The target was 2-amino-4-hydroxy-6-hydroxymethyldihydropteridine diphosphokinase from Acidaminococcaceae.

Target sequence: MSIAYVALGSNLGDKEGNLREALRRMEEQGIKVLAVSPFYQTEPYGVTDQPVFLNGAAKVEWQGDCEALLHTLLSIELDMGRERKRHWGERNIDLDLLLFDQEVVHSDDLVLPHPDMQNRAFVLDPLADIAGDVVHPVLHKTIGALKQELRARAQKTTNSESDGKQGFSCRND

Starting binder sequence: MRRFSKEEFLRFYYRLKYAVRDGELLSEEEMEMLRYFARNADRYKGRDYRTFFRRLIEAYLAMIRR

Predicted starting complex, target first:
Amino acid sequence: MSIAYVALGSNLGDKEGNLREALRRMEEQGIKVLAVSPFYQTEPYGVTDQPVFLNGAAKVEWQGDCEALLHTLLSIELDMGRERKRHWGERNIDLDLLLFDQEVVHSDDLVLPHPDMQNRAFVLDPLADIAGDVVHPVLHKTIGALKQELRARAQKTTNSESDGKQGFSCRND
Amino acid sequence: MRRFSKEEFLRFYYRLKYAVRDGELLSEEEMEMLRYFARNADRYKGRDYRTFFRRLIEAYLAMIRR
């Protein structure tokens, strides 16, 4: 029995329905869902007009290895993305394997822990709700600590911009 | 010369996936990687990543056309 963490995201159609359908299909495929985070709306901040994402995280129990779990998650993504328009319309679901026990994997088909998770609020925010005390096996910090560090980097950038006006004592003549 | 391993392909695939999700633009260096992997996708035949990669390229291009 292994414990894994999966990020979920959707930006098309019934977003919450898509996340819940993905969780239901996980159960049907032998992925036991132990906990589900609250879902977070994430607005794109870059140069884009794409729809807002709904993101969440799940703690799951799995009896197989990490490669088999990944294959199952990919199958669910593919099946939900190919379902016919007249029944469901096009579905957009993302399922990302974040952590599998404390395994560190570098293979042709899988990298664990997920290589960019520490830089993404849409991953860390929901994940910390269900796994805040879990230690990232490469970075050696808890998920809660990684979340706080990401917030601190964003706040420093904002504060630096707002602090620029106190330099008026150095006025030129 | 640029030479990219299969692991580097996976890391770029994840980078692209999250850049599209966050609406982030790729750097010039990352665009060179995109073009390289697009031309060489046949070499990276992990379970269905090639199909997903093609979809991600289309999503990224649609995103930046605005």

All structures and binding outcomes described here were computed, and none was measured experimentally.

## Variant 1: positions 10, 18 and 52

Once the binder carried Leu10 to Tyr, Tyr18 to Asn and Phe52 to Leu, predicted affinity was lower than for the parent sequence, initially the starting binder. No reliable pose emerged. Tyr18, in the first helix, had hydrogen-bonded to the target's Asp96 and His114 and rested against Phe122 and Val123, a span that asparagine may have been too short to cover.

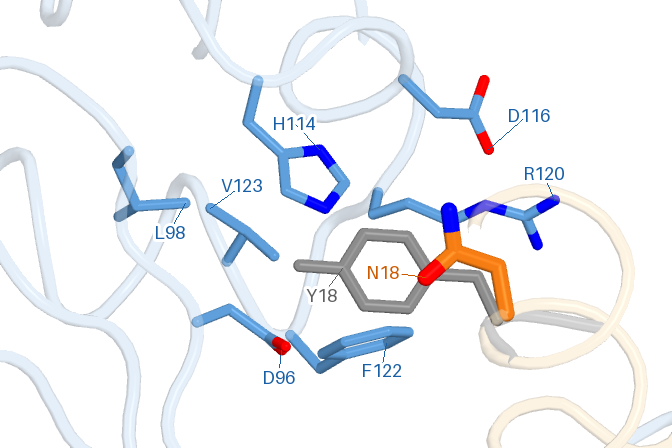
Tyr18 to Asn overlaid on the earlier pose near target Asp96, His114 and Phe122, with the old side chain gray, the new one orange and target residues blue. Dashes in these pictures mark polar contacts in a single prediction; the description keeps to bonds found in a majority of the models.

## Variant 2: positions 7, 22 and 23

Were the binder to take on Glu7 to Lys, Asp22 to Asn and Gly23 to Ser, the predicted result would be essentially no change in binding. The variant could not be placed with confidence and was not retained. Neutralizing Asp22 would remove its salt bridge to target Arg120, but its hydrogen bond to target Tyr45, like that of Gly23 to target Val47, used only backbone atoms and might have survived.

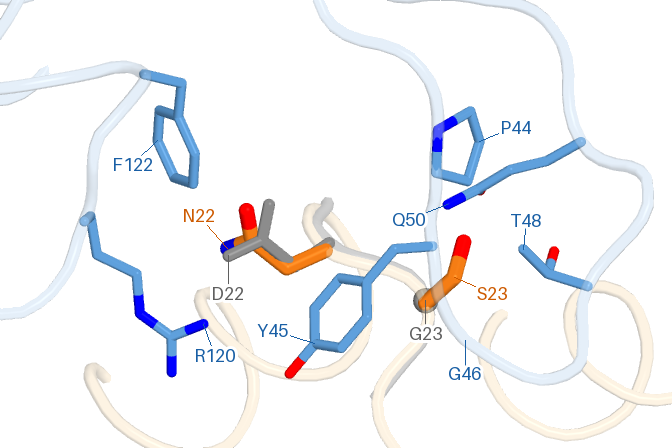
Asp22 to Asn and Gly23 to Ser overlaid on the earlier pose near target Tyr45, Gly46 and Arg120.

## Variant 3: positions 7 and 21

Here Glu7 to Ile and Arg21 to Lys lowered predicted binding, and the pose was uncertain. Isoleucine could not reproduce the side-chain hydrogen bond from Glu7 to target His106. Lysine kept its charge but lacked the broad guanidinium group with which Arg21 had bridged the target's Asp94 and Asp96.

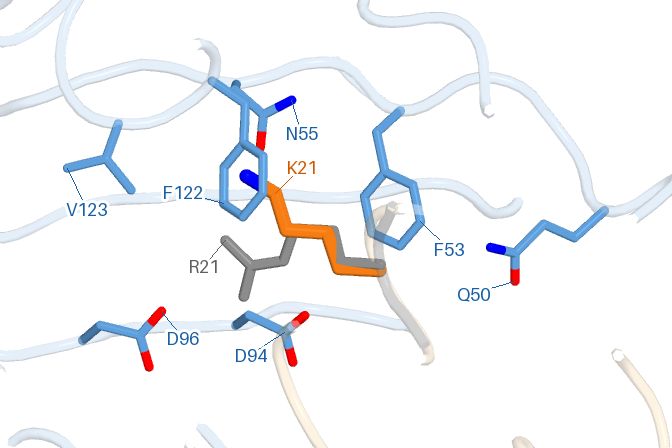
Arg21 to Lys overlaid on the earlier pose near target Phe53, Asp94 and Asp96.

## Variant 4: positions 10, 21 and 22

With Leu10 to Phe, Arg21 to Val and Asp22 to Pro in place, computed affinity fell, leaving no dependable pose. The salt bridges at binder positions 21 and 22 were no longer possible, and proline may have distorted the end of the first helix. Phenylalanine may also have crowded the target's Asp109 to Val111 stretch, where Leu10 had lain.

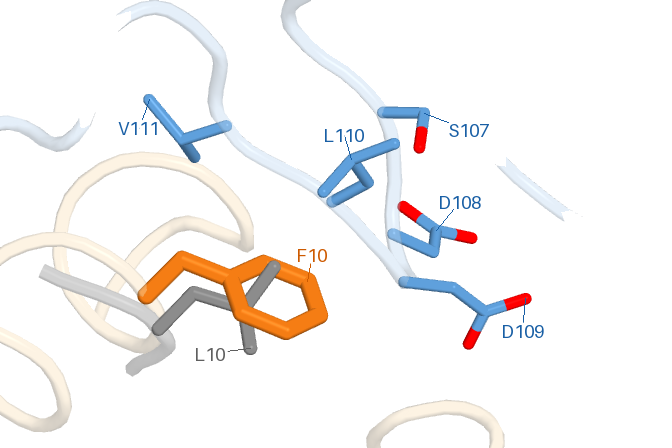
Leu10 to Phe overlaid on the earlier pose near target Asp109, Leu110 and Val111.

## Variant 5: positions 7, 14 and 20

Adopting Glu7 to Leu, Tyr14 to Asp and Val20 to Thr brought a predicted loss of binding, with the placement unresolved. Val20 had only grazed target Gln50, whereas Tyr14 had covered target His114 and Pro115. Replacing that ring with a small charged group was a plausible cause, as was losing the Glu7 hydrogen bond.

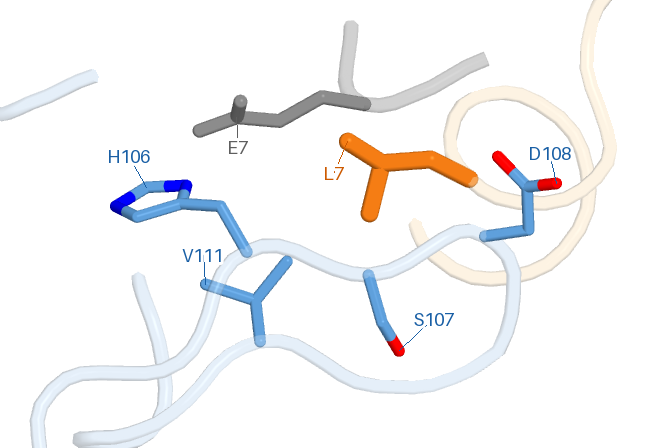
Glu7 to Leu near target His106 and Val111.

## Variant 6: positions 6 and 52

Lys6 to Glu and Phe52 to Leu raised predicted binding greatly, and this variant became the parent sequence. Glu6 still lay against target Asp108, and Leu52, in the third helix, kept phenylalanine's partners, target Leu74, Glu77 and Leu78. Elsewhere, binder Lys17 gained a hydrogen bond to the backbone of target Leu95 and Arg21 one to target Asn55, while Tyr18 lost its bond to target His114. The smaller leucine may have let the binder settle differently, although it had not rescued variant 1, and the contacts did not explain so large a gain.

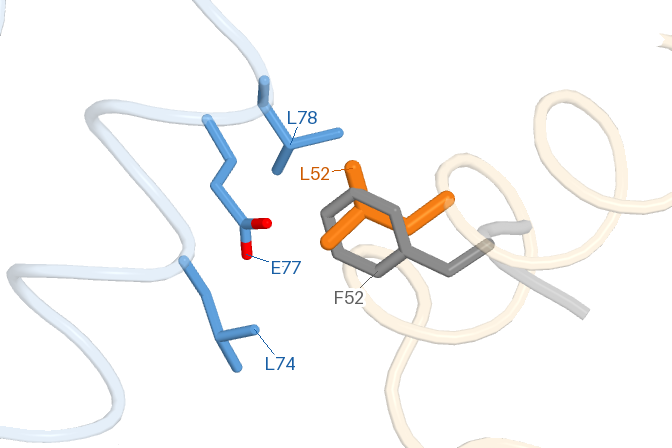
Phe52 to Leu against target Leu74, Glu77 and Leu78.

## Variant 7: positions 10, 46 and 49

Once Leu10 to Ile, Gly46 to Asn and Tyr49 to Arg were introduced, predicted affinity was higher, and all three were carried forward. Ile10 stayed against target Asp109 and Leu110, while Arg49 preserved both the packing on target Leu74 and the hydrogen bond to the target's Asp109 backbone. Asn46 added a hydrogen bond from a binder loop to target His71. That bond, or a positive charge near the acidic target loop, may have helped.

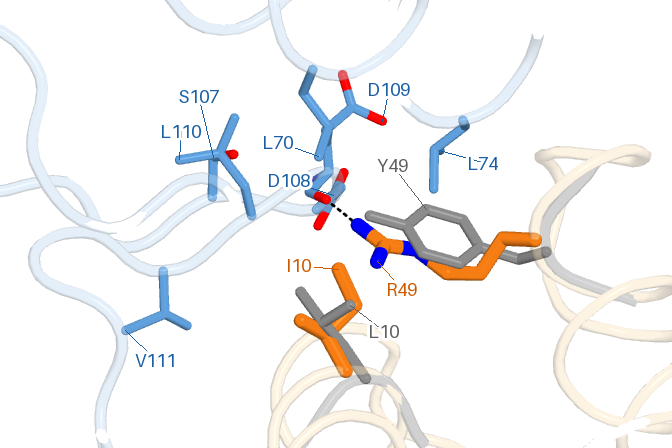
Leu10 to Ile and Tyr49 to Arg near target Leu74, Asp109 and Leu110.

## Variant 8: positions 7, 17 and 20

Were Glu7 to Asp, Lys17 to Arg and Val20 to Tyr adopted, the expected result would be a large loss of binding. No trustworthy pose was obtained. Lys17 had paired with target Glu77 and Asp96 while bonding to the target's Leu95 backbone, an arrangement that the bulkier arginine might not have fitted. Tyrosine added further bulk near target Gln50.

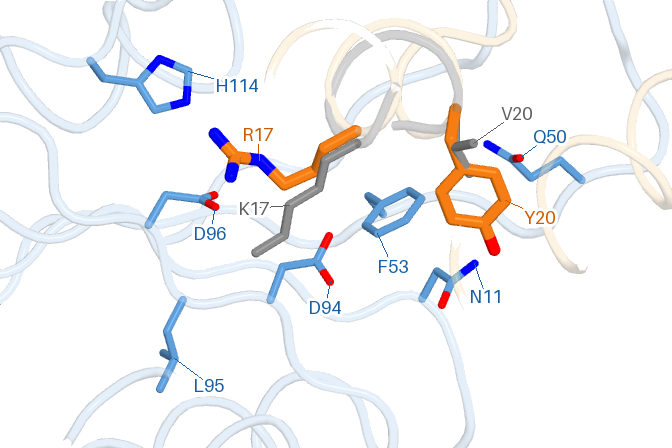
Lys17 to Arg and Val20 to Tyr overlaid on the earlier pose near target Gln50, Leu95 and Asp96.

## Variant 9: positions 20 and 25

Here Val20 to Tyr and Leu25 to Glu sharply lowered predicted binding. Tyr20 hydrogen-bonded to target Asn11 and touched target Phe53, but the valine's backbone bond to target Gln50 disappeared. Glu25 gave up a marginal contact with target Val47. Both variants containing Tyr20 fared very poorly, suggesting that the ring disturbed the fit despite its new contacts, although it was never tested alone.

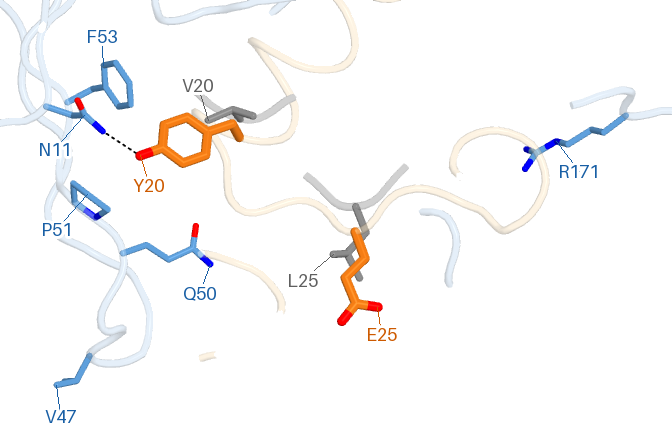
Val20 to Tyr and Leu25 to Glu near target Asn11, Val47, Gln50 and Phe53.

## Variant 10: positions 7 and 22

With Glu7 to Gln and Asp22 to Glu, modelled affinity was about the same, and the parent sequence was kept. Both substitutions largely conserved the contacts. Gln7 hydrogen-bonded to target His106 through that residue's backbone, and Glu22 retained the interactions with target Tyr45, Arg120 and Phe122.

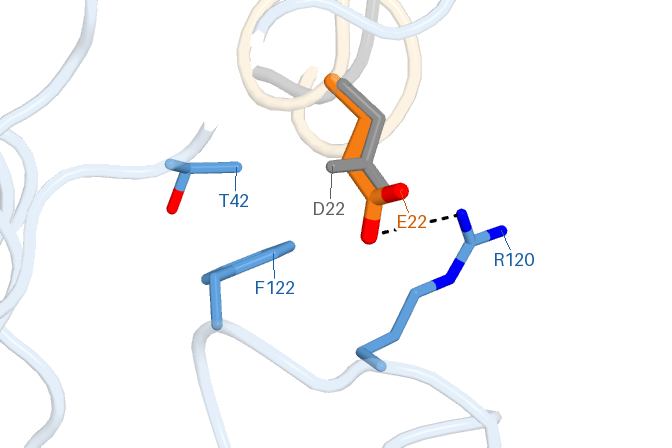
Asp22 to Glu near target Thr42, Arg120 and Phe122.

## Variant 11: positions 18 and 55

Taking on Tyr18 to Glu and Arg55 to Lys led to a predicted loss of binding. Glu18 formed a salt bridge with target Arg120 as binder Asp22 lost its own, and it abandoned the tyrosine's broad contact with target Asp96, His114, Phe122 and Val123. Lys55 only brushed target Gly81 and no longer approached the like charge of target Arg82. As in variant 1, the missing ring was a likely cost.

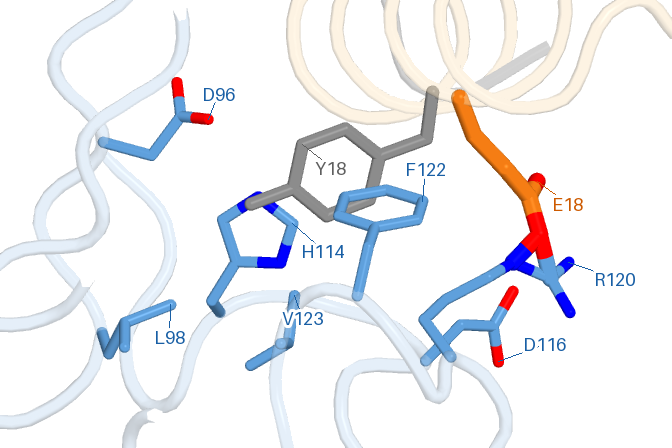
Tyr18 to Glu near target Asp96, His114, Arg120 and Phe122.

## Variant 12: positions 21, 45 and 52

Arg21 to Met, Lys45 to Asp and Leu52 to Phe greatly lowered predicted binding, and the pose was indeterminate. Methionine could not replace the salt bridges of Arg21 to target Asp94 and Asp96. Asp45 put a negative charge where lysine had paired with target Asp108, and Phe52 restored the bulk removed in variant 6. Any of these could have contributed.

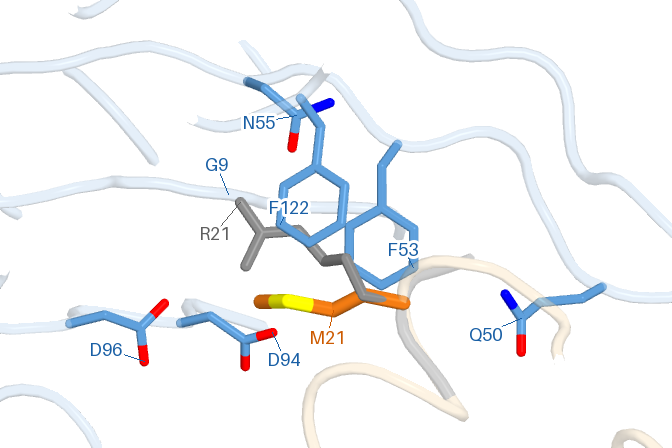
Arg21 to Met overlaid on the earlier pose near target Asn55, Asp94 and Asp96.

## Variant 13: positions 7, 21 and 52

Once Glu7 to Met, Arg21 to Leu and Leu52 to Lys were present, predicted affinity was far lower, again without a credible pose. The substitutions removed polar partners for target His106, Asp94 and Asp96 and placed a charge against target Leu74 and Leu78, probably mismatching the chemistry at each site.

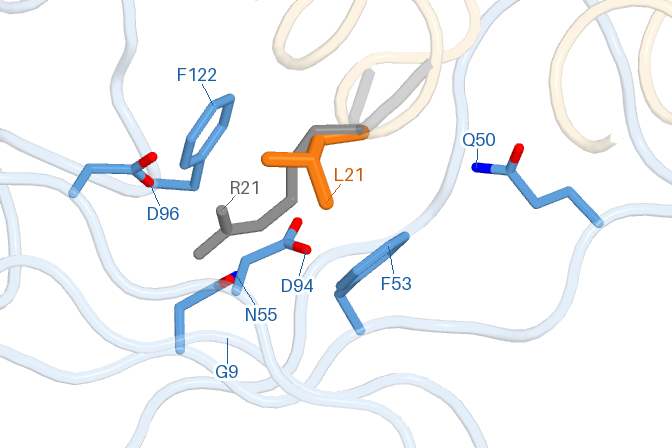
Arg21 to Leu overlaid on the earlier pose near target Phe53, Asp94 and Asp96.

## Variant 14: positions 22, 38 and 48

Were the binder to acquire Asp22 to Met, Ala38 to Lys and Asp48 to Lys, the predicted result would be improved binding. This variant became the parent sequence. Met22 gave up the salt bridge to target Arg120 but packed against target Thr42, Tyr45 and Phe122, adding a backbone bond to target Gly46. Where Asp48 had touched only target Leu78, lysine also lay along target Leu74 and hydrogen-bonded to target Ser75 and the His71 backbone. Lys38 made no lasting contact, so the gain probably came from the longer side chains at 22, 48 or both.

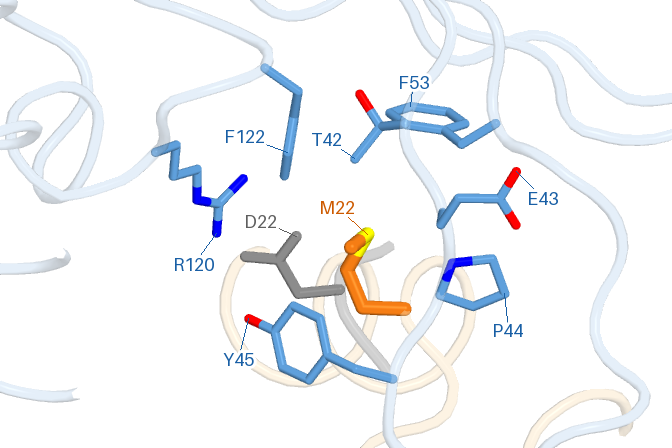
Asp22 to Met near target Thr42, Tyr45, Arg120 and Phe122.

## Variant 15: positions 24, 52 and 58

Here Glu24 to Val, Leu52 to Tyr and Glu58 to Ala sharply lowered computed binding. The two glutamates had been peripheral, and Val24 gained contact with target Tyr45. Tyr52 hydrogen-bonded to target Asp94 and the Ile93 backbone but left target Leu74. The new bonds may have been a poor exchange for leucine's hydrophobic fit.

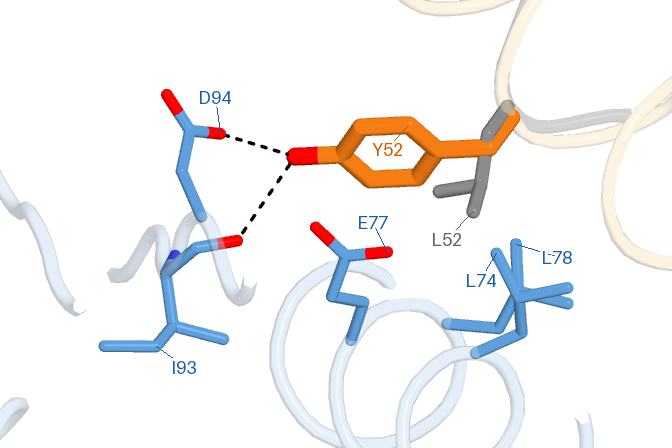
Leu52 to Tyr near target Leu74, Leu78, Ile93 and Asp94.

## Variant 16: positions 11, 21 and 59

With Arg11 to Met, Arg21 to Lys and Ala59 to Val, predicted affinity was lower. Met11 still rested on target Pro115, and position 59 stayed clear of the target. Lys21 kept the salt bridge to target Asp94 and also reached target Asn55 and Phe122, so the contacts offered no clear explanation.

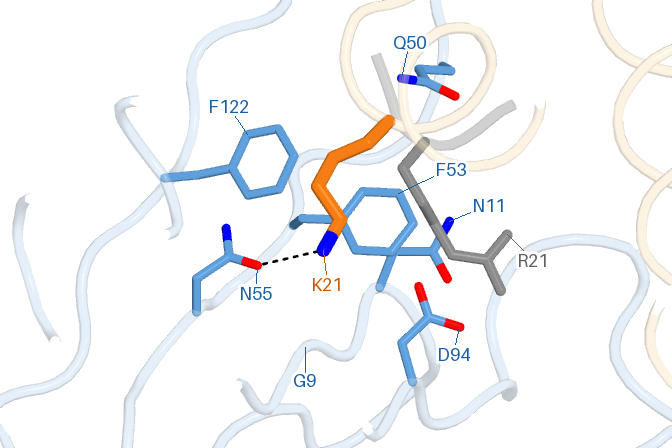
Arg21 to Lys near target Phe53, Asn55, Asp94 and Phe122.

## Requirements of the target

The best design was variant 14, which carried the substitutions of variants 6, 7 and 14. It had a confidently modelled interface and was predicted to bind far better than the starting binder.

Final binder sequence: MRRFSEEEFIRFYYRLKYAVRMGELLSEEEMEMLRYFKRNADRYKNRKRRTLFRRLIEAYLAMIRR

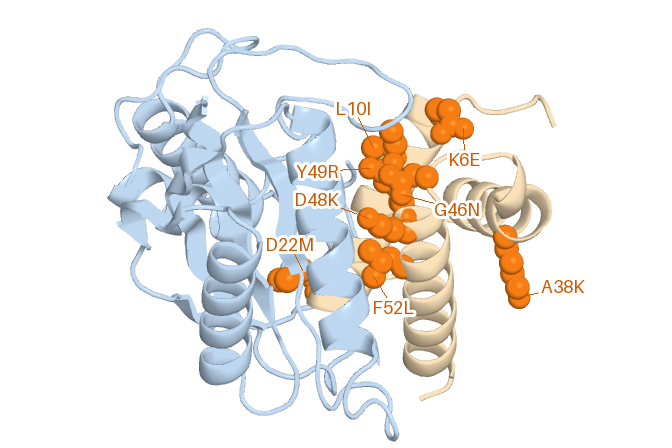
The final complex, with the target pale blue, the binder pale orange and side chains differing from the start as orange spheres.

Because substitutions were always made in groups, individual preferences remained inferences. In the binder's first helix, the predictions favored Lys17 and Arg21 facing the target's acidic Glu77, Asp94 and Asp96, with tyrosines at 14 and 18 covering target His114, Pro115, Arg120 and Phe122. They also favored a hydrogen-bonding side chain at 7, an aliphatic one at 10, a compact valine at 20 and methionine at 22 against target Tyr45 and Phe122.

In the third helix and the loop before it, they favored leucine at 52 against target Leu74 and Leu78, lysine at 48 along the same target helix, and basic residues at 45 and 49 near target Asp108 and Asp109. They weighed against replacing Arg21, removing either tyrosine ring, placing an aromatic residue at 10, 20 or 52, or introducing a charge at 52.